A helical minibinder for a fungal methyltransferase

An arginine in a surface loop is the landmark of this site, offering a positive charge, a long flank to pack against and a backbone open to hydrogen bonding. It belongs to the target, a methyltransferase domain-containing protein from leotiomyceta.

Target sequence: MPTKSPAHVQDSPSLIPTEPLSFNHSPKTHLRRVPNTAPHRTAPNPTMIPANQLIAQVRSNLPPSDLQAFYAQWASTYNTHIVAPQNYVSPTLIAQIACQSLHYPTLRILDAGCGTGLVGVALAESGATYIDGLDFSPAMLAQARLTGCYRNLFVGDLLQTIEVPDGTYDLVTCAGTFTYGHVGPDPALREFSRILVPNGLIIATILEEVWESGGYKAEIEKLEAGGILEVVSVELNDYRKGCDKAHMIVLKKKGSN

The binder has 63 residues, arranged as two helices joined by a loop.

Starting sequence: MSEEDKAELARLMDRLDRLMAEQEALNAAIRKNGEPMDSPNDKEWNRVRDQRIETLRKIKALL

Here is the predicted structure of the unmutated complex.
């Protein structure tokens, strides 16, 4: 079963041309939009063929028997990447919390560290209508695009400033990113706070083993003491049922009150 | 998988391709026009997304 942790740094040096960003966002927004196609290599390798390459192979008039094999591989690829592994519960839990928000269907949501898009699917199935995704890996974003749940997908590094204007989103989700890997609590949590509207929410998982040792508890306390965020809840939940646990945190950006 | 199931799978995958292209075109129009949430194109984008999700569920049911 593939691990869906965006905290793992991938050595996928994919250069993807950018599309223009949304016109109504800040002129400082330079996040690279993922193109609608993956690399053009066509191959009969069923385990590594991106879905859009499978579609292109279909359009090349393959023999009927090969066409059925490509359709079966394409469906299996979608099933593997779109449906959460049975024991990975974080996307469902995040969506359950988020959908209790007042006016949930109208929220502008950023799925930070979106990986292949499991959280975006869960949010959309719960009624969300506007979800953007951000991930360090262009290969992950190509898979997230195939879900159809994301309005915009951006390449970005959560160790850097998120190139999104202040107050752009109502909700930021971040699952499977705060683990042993590349990304830490700073600047990510402060940047999530900056891009939220007043009273906007952060819903995130933080692997139990890094909660204190990774500095997440301390950074959250610092941001709360500084009047940036308010802790709404911190609950220890299964991360992968039967395997490990993560803190599910809900943080609120302090309002102008 | 029956020959009927293989034919239905092929139709569903072709449908996904068309729906993806439609979503991309709608999103491009929304961006170009600076359209707000709940504009007719925004609502249509979400309707097409829901059809993609349902199509994926039908594909899963065939496997």

All structures here are predicted, and all effects on binding are computed from their interfaces rather than measured. In the starting complex, binder residues Asn27, Asp42 and Trp45 surround that arginine, target Arg151. Each candidate is made from the running best and compared with it. Residues belong to the binder unless marked as the target's.

1. The first candidate carries Ala7Lys, Leu16Met and Asp17Gln, all in the first helix. Ala7 has no steady partner, Leu16 grazes target Trp74, and Asp17 forms a salt bridge with target Arg59. The combination is predicted to be beneficial and becomes the running best. Lys7 and Met16 make no lasting contact, and Gln17 only brushes Arg59, but the binder shifts and Ile53 meets target Glu125. The new seating may explain the gain, though no single mutation can be credited.

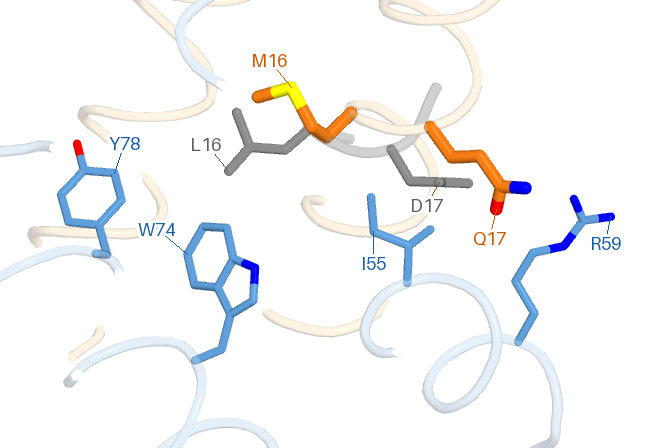
Asp17Gln and Leu16Met near target Arg59 and Trp74, with old side chains gray, new ones orange and target residues blue. The close-ups each come from a single predicted structure, whose polar contacts are dashed; only those that persist from model to model count as bonds in the text.

2. Met13Phe, Met20Val and Arg49Lys come next. Met13 rests on target Tyr71 and Trp74, and Met20 skims target Leu146. In the second helix, Arg49 lies against target Ala124 and Cys149 and hydrogen-bonds to the backbone of target Ala128. The predicted effect is neutral, so the running best stands. In a shifted pose, Phe13 meets target Val58 and Phe70, Val20 loses contact, and Lys49 keeps only the backbone bond. Contacts gained and lost may roughly cancel.

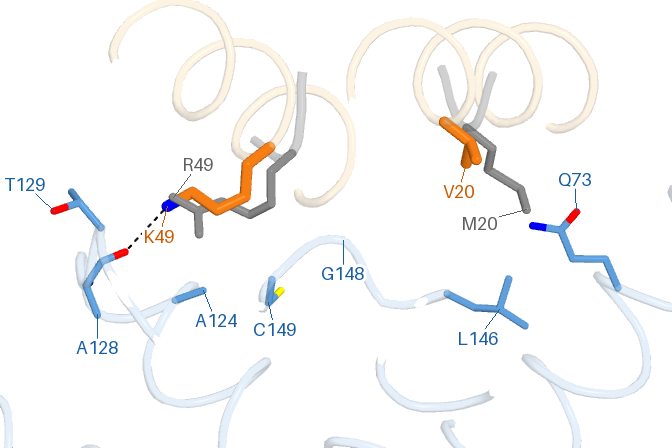
Arg49Lys and Met20Val with target Ala124, Ala128, Leu146 and Cys149.

3. Gln17Asp returns an acid to the position that brushes target Arg59. This candidate is a poorer predicted binder and is set aside. The aspartate does not recover the original salt bridge or find another steady partner, and an unpaired charge near the interface may be costly.

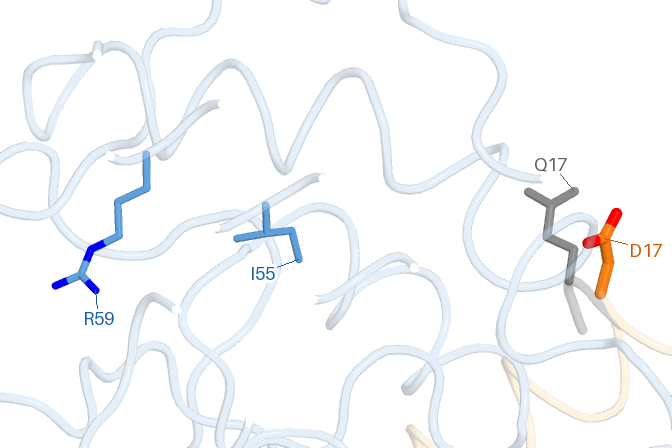
Gln17Asp beside target Ile55 and Arg59.

4. Ile30Leu alters a residue late in the first helix that has only glancing contact with target Arg151. It is predicted to be very harmful, and the binder can no longer be placed reliably. So slight a contact does not explain the loss, though the branching of isoleucine might matter to the binder's own packing.

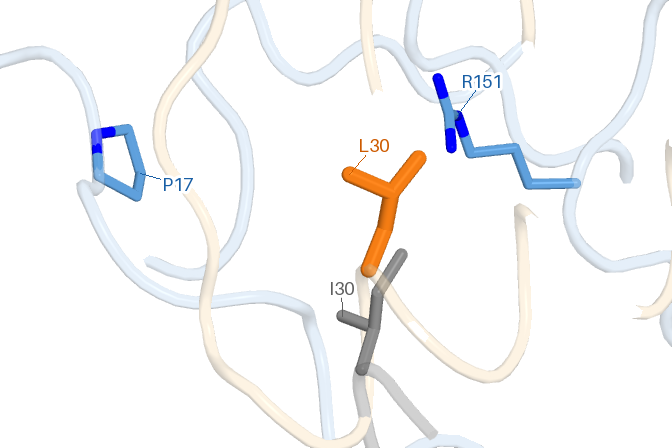
Ile30Leu beside target Pro17 and Arg151.

5. Gln17Asp now comes with Met20Leu and, in the second helix, Ile53Leu. Gln17 and Met20 lightly touch target Arg59 and Leu146 respectively, while Ile53 sits against target Glu125 and Cys149. Predicted to bind much more tightly, this candidate becomes the running best. The pose shifts: Asp17 hydrogen-bonds to target Trp74, Leu20 settles on target Leu146, and Leu53 meets target Ala124 and Glu125. Since Gln17Asp alone is unfavorable, the leucines, singly or together, probably provide a fit in which the aspartate can find a partner.

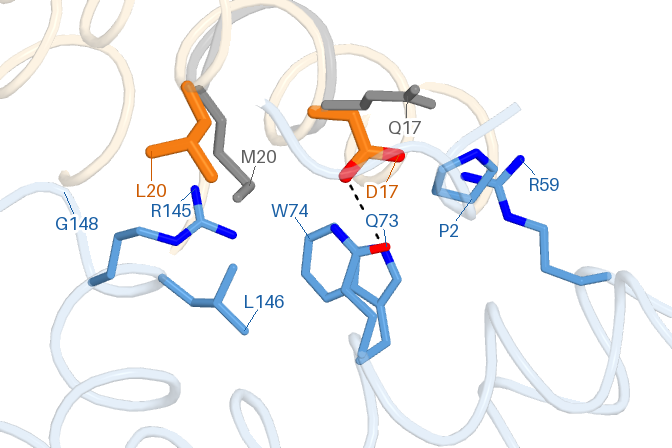
Gln17Asp and Met20Leu with target Arg59, Gln73, Trp74 and Leu146.

6. Asn46Leu, Arg49Met and Arg52Ile replace second-helix residues that hydrogen-bond to the target backbone at Thr129, Ala128 and Leu146, respectively. The set is predicted to be strongly deleterious, and no dependable complex emerges. Nonpolar side chains cannot supply these bonds, which probably leaves the target's backbone groups unsatisfied.

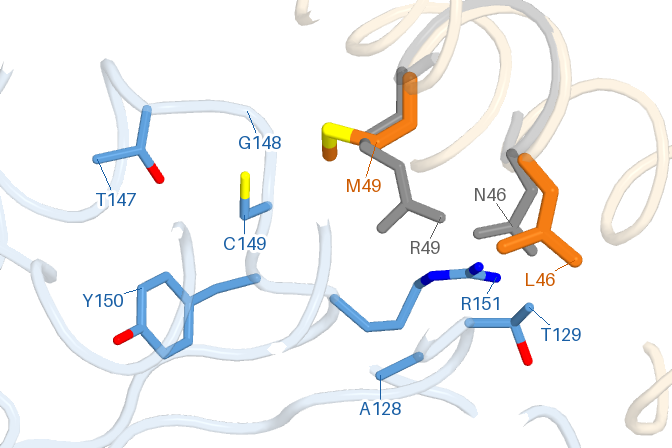
Arg49Met and Asn46Leu, overlaid on the earlier pose, with target Ala128, Thr129 and Cys149.

7. This candidate combines Met16Arg, Asp17Glu and Arg49Gly. In the running best, Met16 leans on target Trp74, Asp17 hydrogen-bonds to it, and Arg49 spans target Ala124, Ala128 and Cys149. Binding is predicted to be far weaker, with the binder's position uncertain. Glycine removes a bonding side chain and tends to loosen helices, but the mutations facing Trp74 may share the blame.

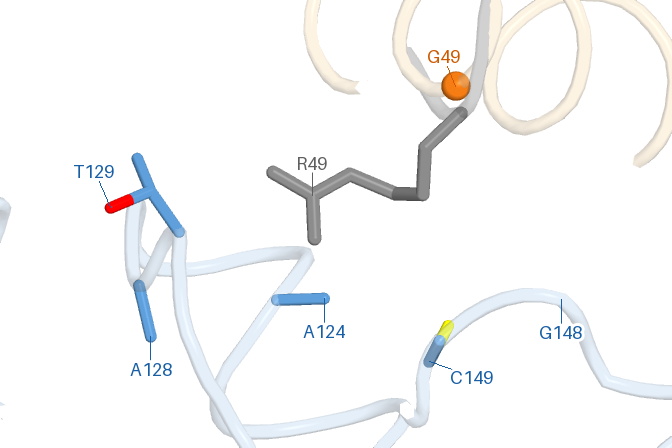
Arg49Gly, overlaid on the earlier pose, with target Ala124, Ala128 and Cys149.

8. Glu24Leu, Met37Glu and Trp45Tyr involve both helices and the loop. Glu24 forms a salt bridge with target Arg145, Met37 lies on target Arg108 and Tyr130, and Trp45 covers target Cys149, Tyr150 and Arg151. The result is a much poorer predicted binder with no trustworthy pose. A lost charge pair, a new charge at a packing position and a smaller ring could each contribute.

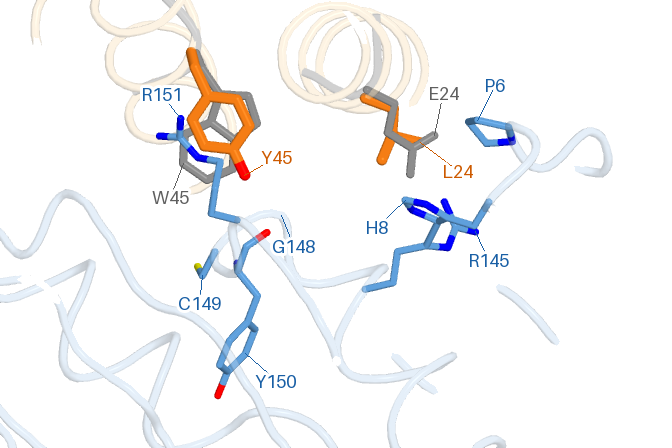
Trp45Tyr and Glu24Leu, overlaid on the earlier pose, with target Arg145, Tyr150 and Arg151.

9. Glu24Gln turns the first-helix acid paired with target Arg145 into an amide. The mutation is predicted to be severely harmful, leaving the binding mode unresolved. Glutamine has nearly the same shape and can still hydrogen-bond, so the negative charge appears to be what matters.

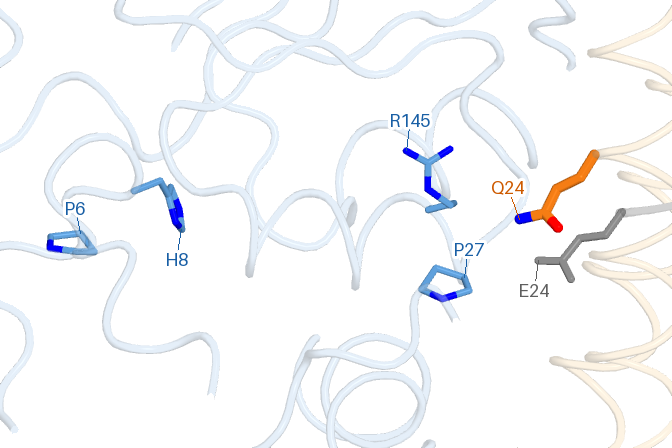
Glu24Gln with target Pro6, His8 and Arg145.

10. Arg49Phe puts a ring where arginine lies along target Ala124 and Cys149 and bonds to the backbone of target Ala128. The candidate is predicted to bind far more weakly and has no reliable placement. Phenylalanine cannot donate that hydrogen bond, whereas lysine keeps it in candidate 2, suggesting a need for a long, positively charged donor.

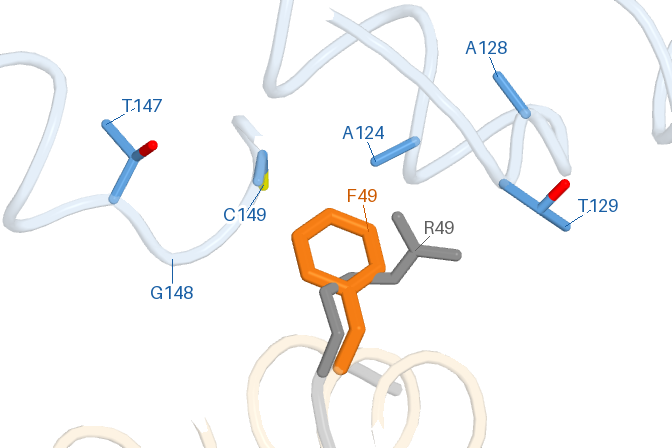
Arg49Phe, overlaid on the earlier pose, with target Ala124, Ala128 and Cys149.

11. Glu24Leu, now alone, replaces the salt-bridge partner of target Arg145. It is predicted to be highly deleterious. Leucine only grazes the arginine, the binder shifts, and Arg31 loses its hydrogen bonds to target Asn152 and the backbone of target Arg151. The salt bridge thus seems to hold other contacts in register.

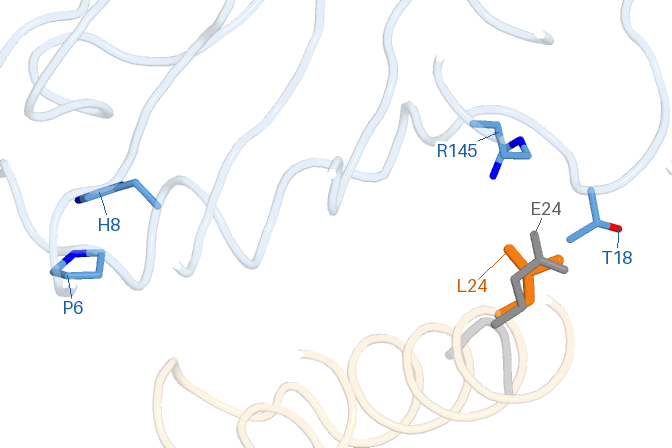
Glu24Leu with target Pro6, His8 and Arg145.

12. Ala21Val, Glu24Gln and Ile30Glu all fall in the first helix. Ala21 has no steady contact, Glu24 pairs with target Arg145, and Ile30 just reaches target Arg151. Together they are predicted to be very harmful, and no convincing complex forms. Glu24Gln causes a large loss by itself, so little can be inferred about its companions.

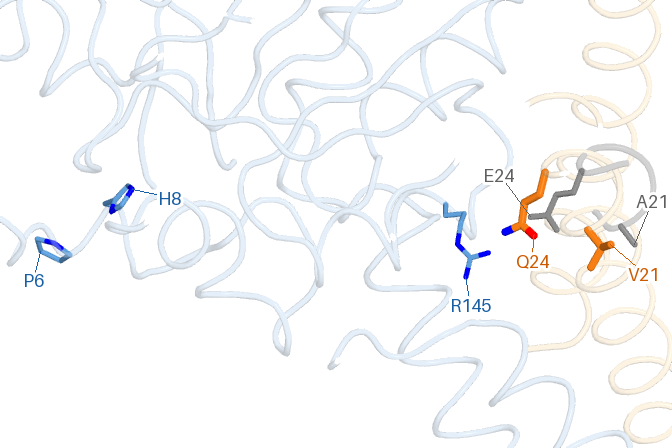
Glu24Gln and Ala21Val with target Pro6, His8 and Arg145.

13. Glu24Trp, Arg31Ser and Arg49Ile each remove a charge. Glu24 engages target Arg145, Arg31 bonds to target Arg151 and Asn152, and Arg49 bonds to target Ala128. This is a far poorer predicted binder, whose pose is in doubt. The loss agrees with the single mutations at positions 24 and 49, while the share due to Ser31 is unknown.

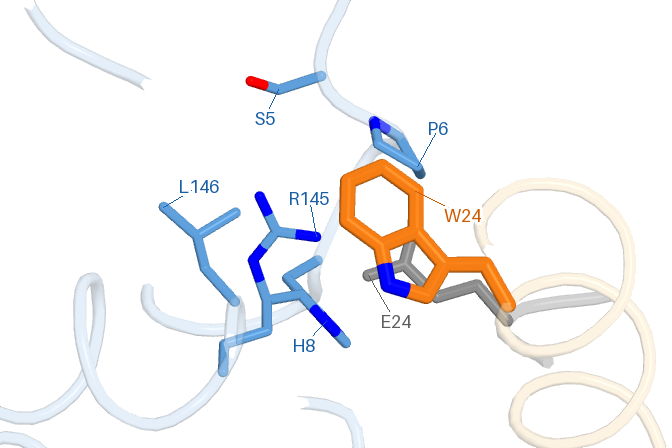
Glu24Trp, overlaid on the earlier pose, with target His8, Arg145 and Leu146.

14. Met13Val, Asn27Tyr and Trp45Ser are tried together. Met13 nestles among target Ile55, Arg59 and Trp74, Asn27 hydrogen-bonds to the backbone of target Arg151, and Trp45 covers the same loop. Much weaker binding is predicted, with no settled arrangement. Disturbing both bonding and packing around Arg151 is a plausible cause, although the shorter valine may also count.

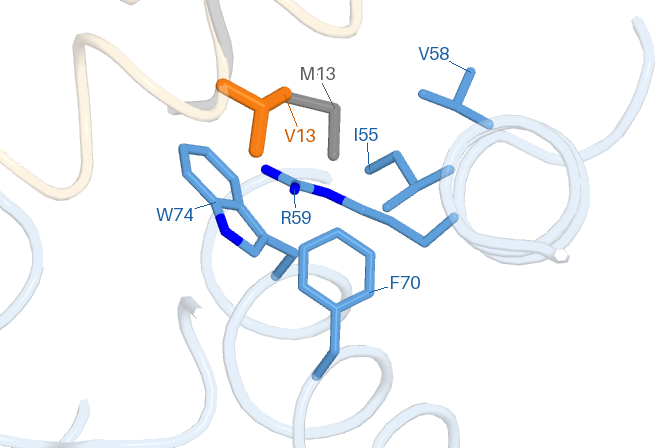
Met13Val, overlaid on the earlier pose, with target Ile55, Arg59 and Trp74.

15. Met16Ala shortens a first-helix side chain resting on target Trp74. The candidate is predicted to bind more tightly and takes over as the running best. Alanine still contacts the ring in a shifted pose, while Gln23 and Leu56 give up their packing against target Gly148 and Ile82. A small, helix-favoring residue may let the helix sit more comfortably beside the bulky indole.

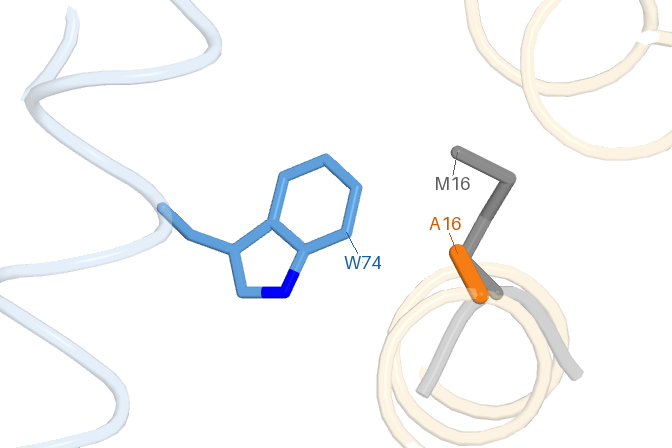
Met16Ala beside target Trp74.

16. Asp42Gly removes the side chain, early in the second helix, that forms a salt bridge with target Arg151. The predicted effect is strongly deleterious. Glycine makes no steady contact, and the binder adopts a different pose. The charge pair probably orients the binder, though extra backbone flexibility could also matter.

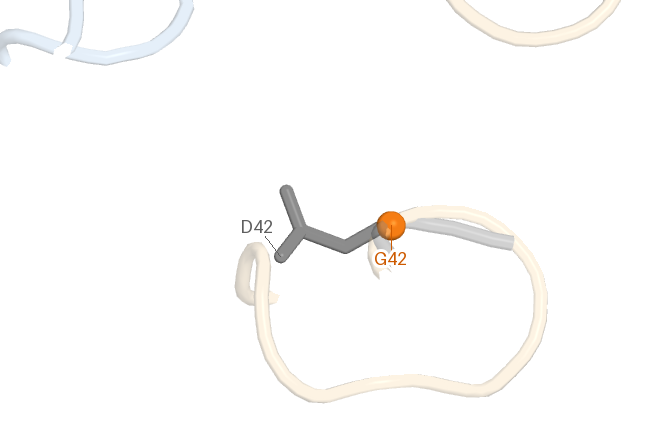
Asp42Gly, with the old binder overlaid on the new pose.

17. Trp45Gln exchanges the second-helix indole lying on target Tyr150 and Arg151 for a smaller, polar group. It is predicted to be very harmful, and the complex cannot be modelled with confidence. A broad aromatic face suits both tyrosine and arginine, and its loss is the likely cause. The candidates with tyrosine or serine here also fare badly, though both carry other mutations.

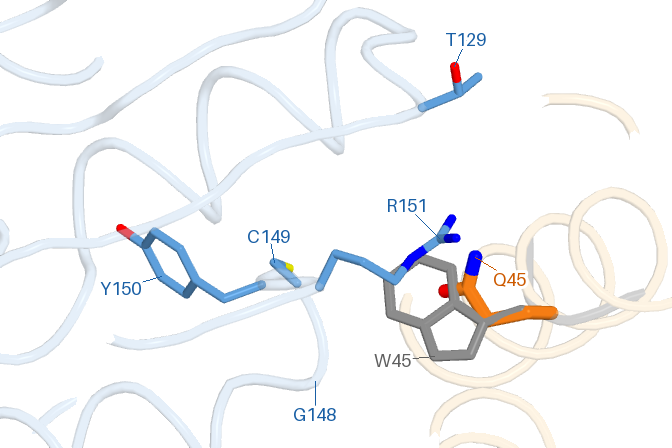
Trp45Gln, overlaid on the earlier pose, with target Cys149, Tyr150 and Arg151.

The best design overall is candidate 15, a far better predicted binder than the start, with a confidently modelled interface. It differs from the start by Ala7Lys, Leu16Ala, Met20Leu and Ile53Leu, position 17 having returned to aspartate.

Final sequence: MSEEDKKELARLMDRADRLLAEQEALNAAIRKNGEPMDSPNDKEWNRVRDQRLETLRKIKALL

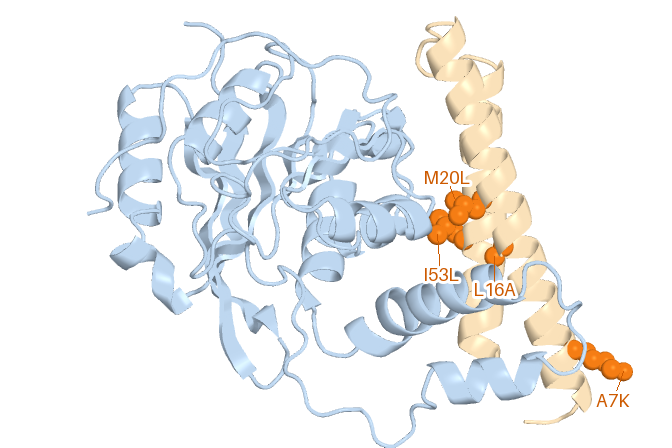
The whole final complex, with the target pale blue, the binder pale orange and side chains that differ from the start as orange spheres.

The predictions favor a binder that holds the target from Arg145 to Asn152 with matched charges and aromatic packing. Glu24 pairs with target Arg145, Asp42 pairs with target Arg151, and Trp45 covers target Tyr150 and Arg151. Position 49 favors a long, positively charged donor for the backbone of target Ala128. Asn27, Arg31, Asn46 and Arg52 add hydrogen bonds to the target backbone, although none is tested alone.

Around this core, the predictions favor a small residue at position 16 against target Trp74, and leucines at 20 and 53 in combination with Asp17. They disfavor removing the charge of Glu24 or Asp42, shrinking Trp45, making position 49 nonpolar, and even exchanging Ile30 for leucine.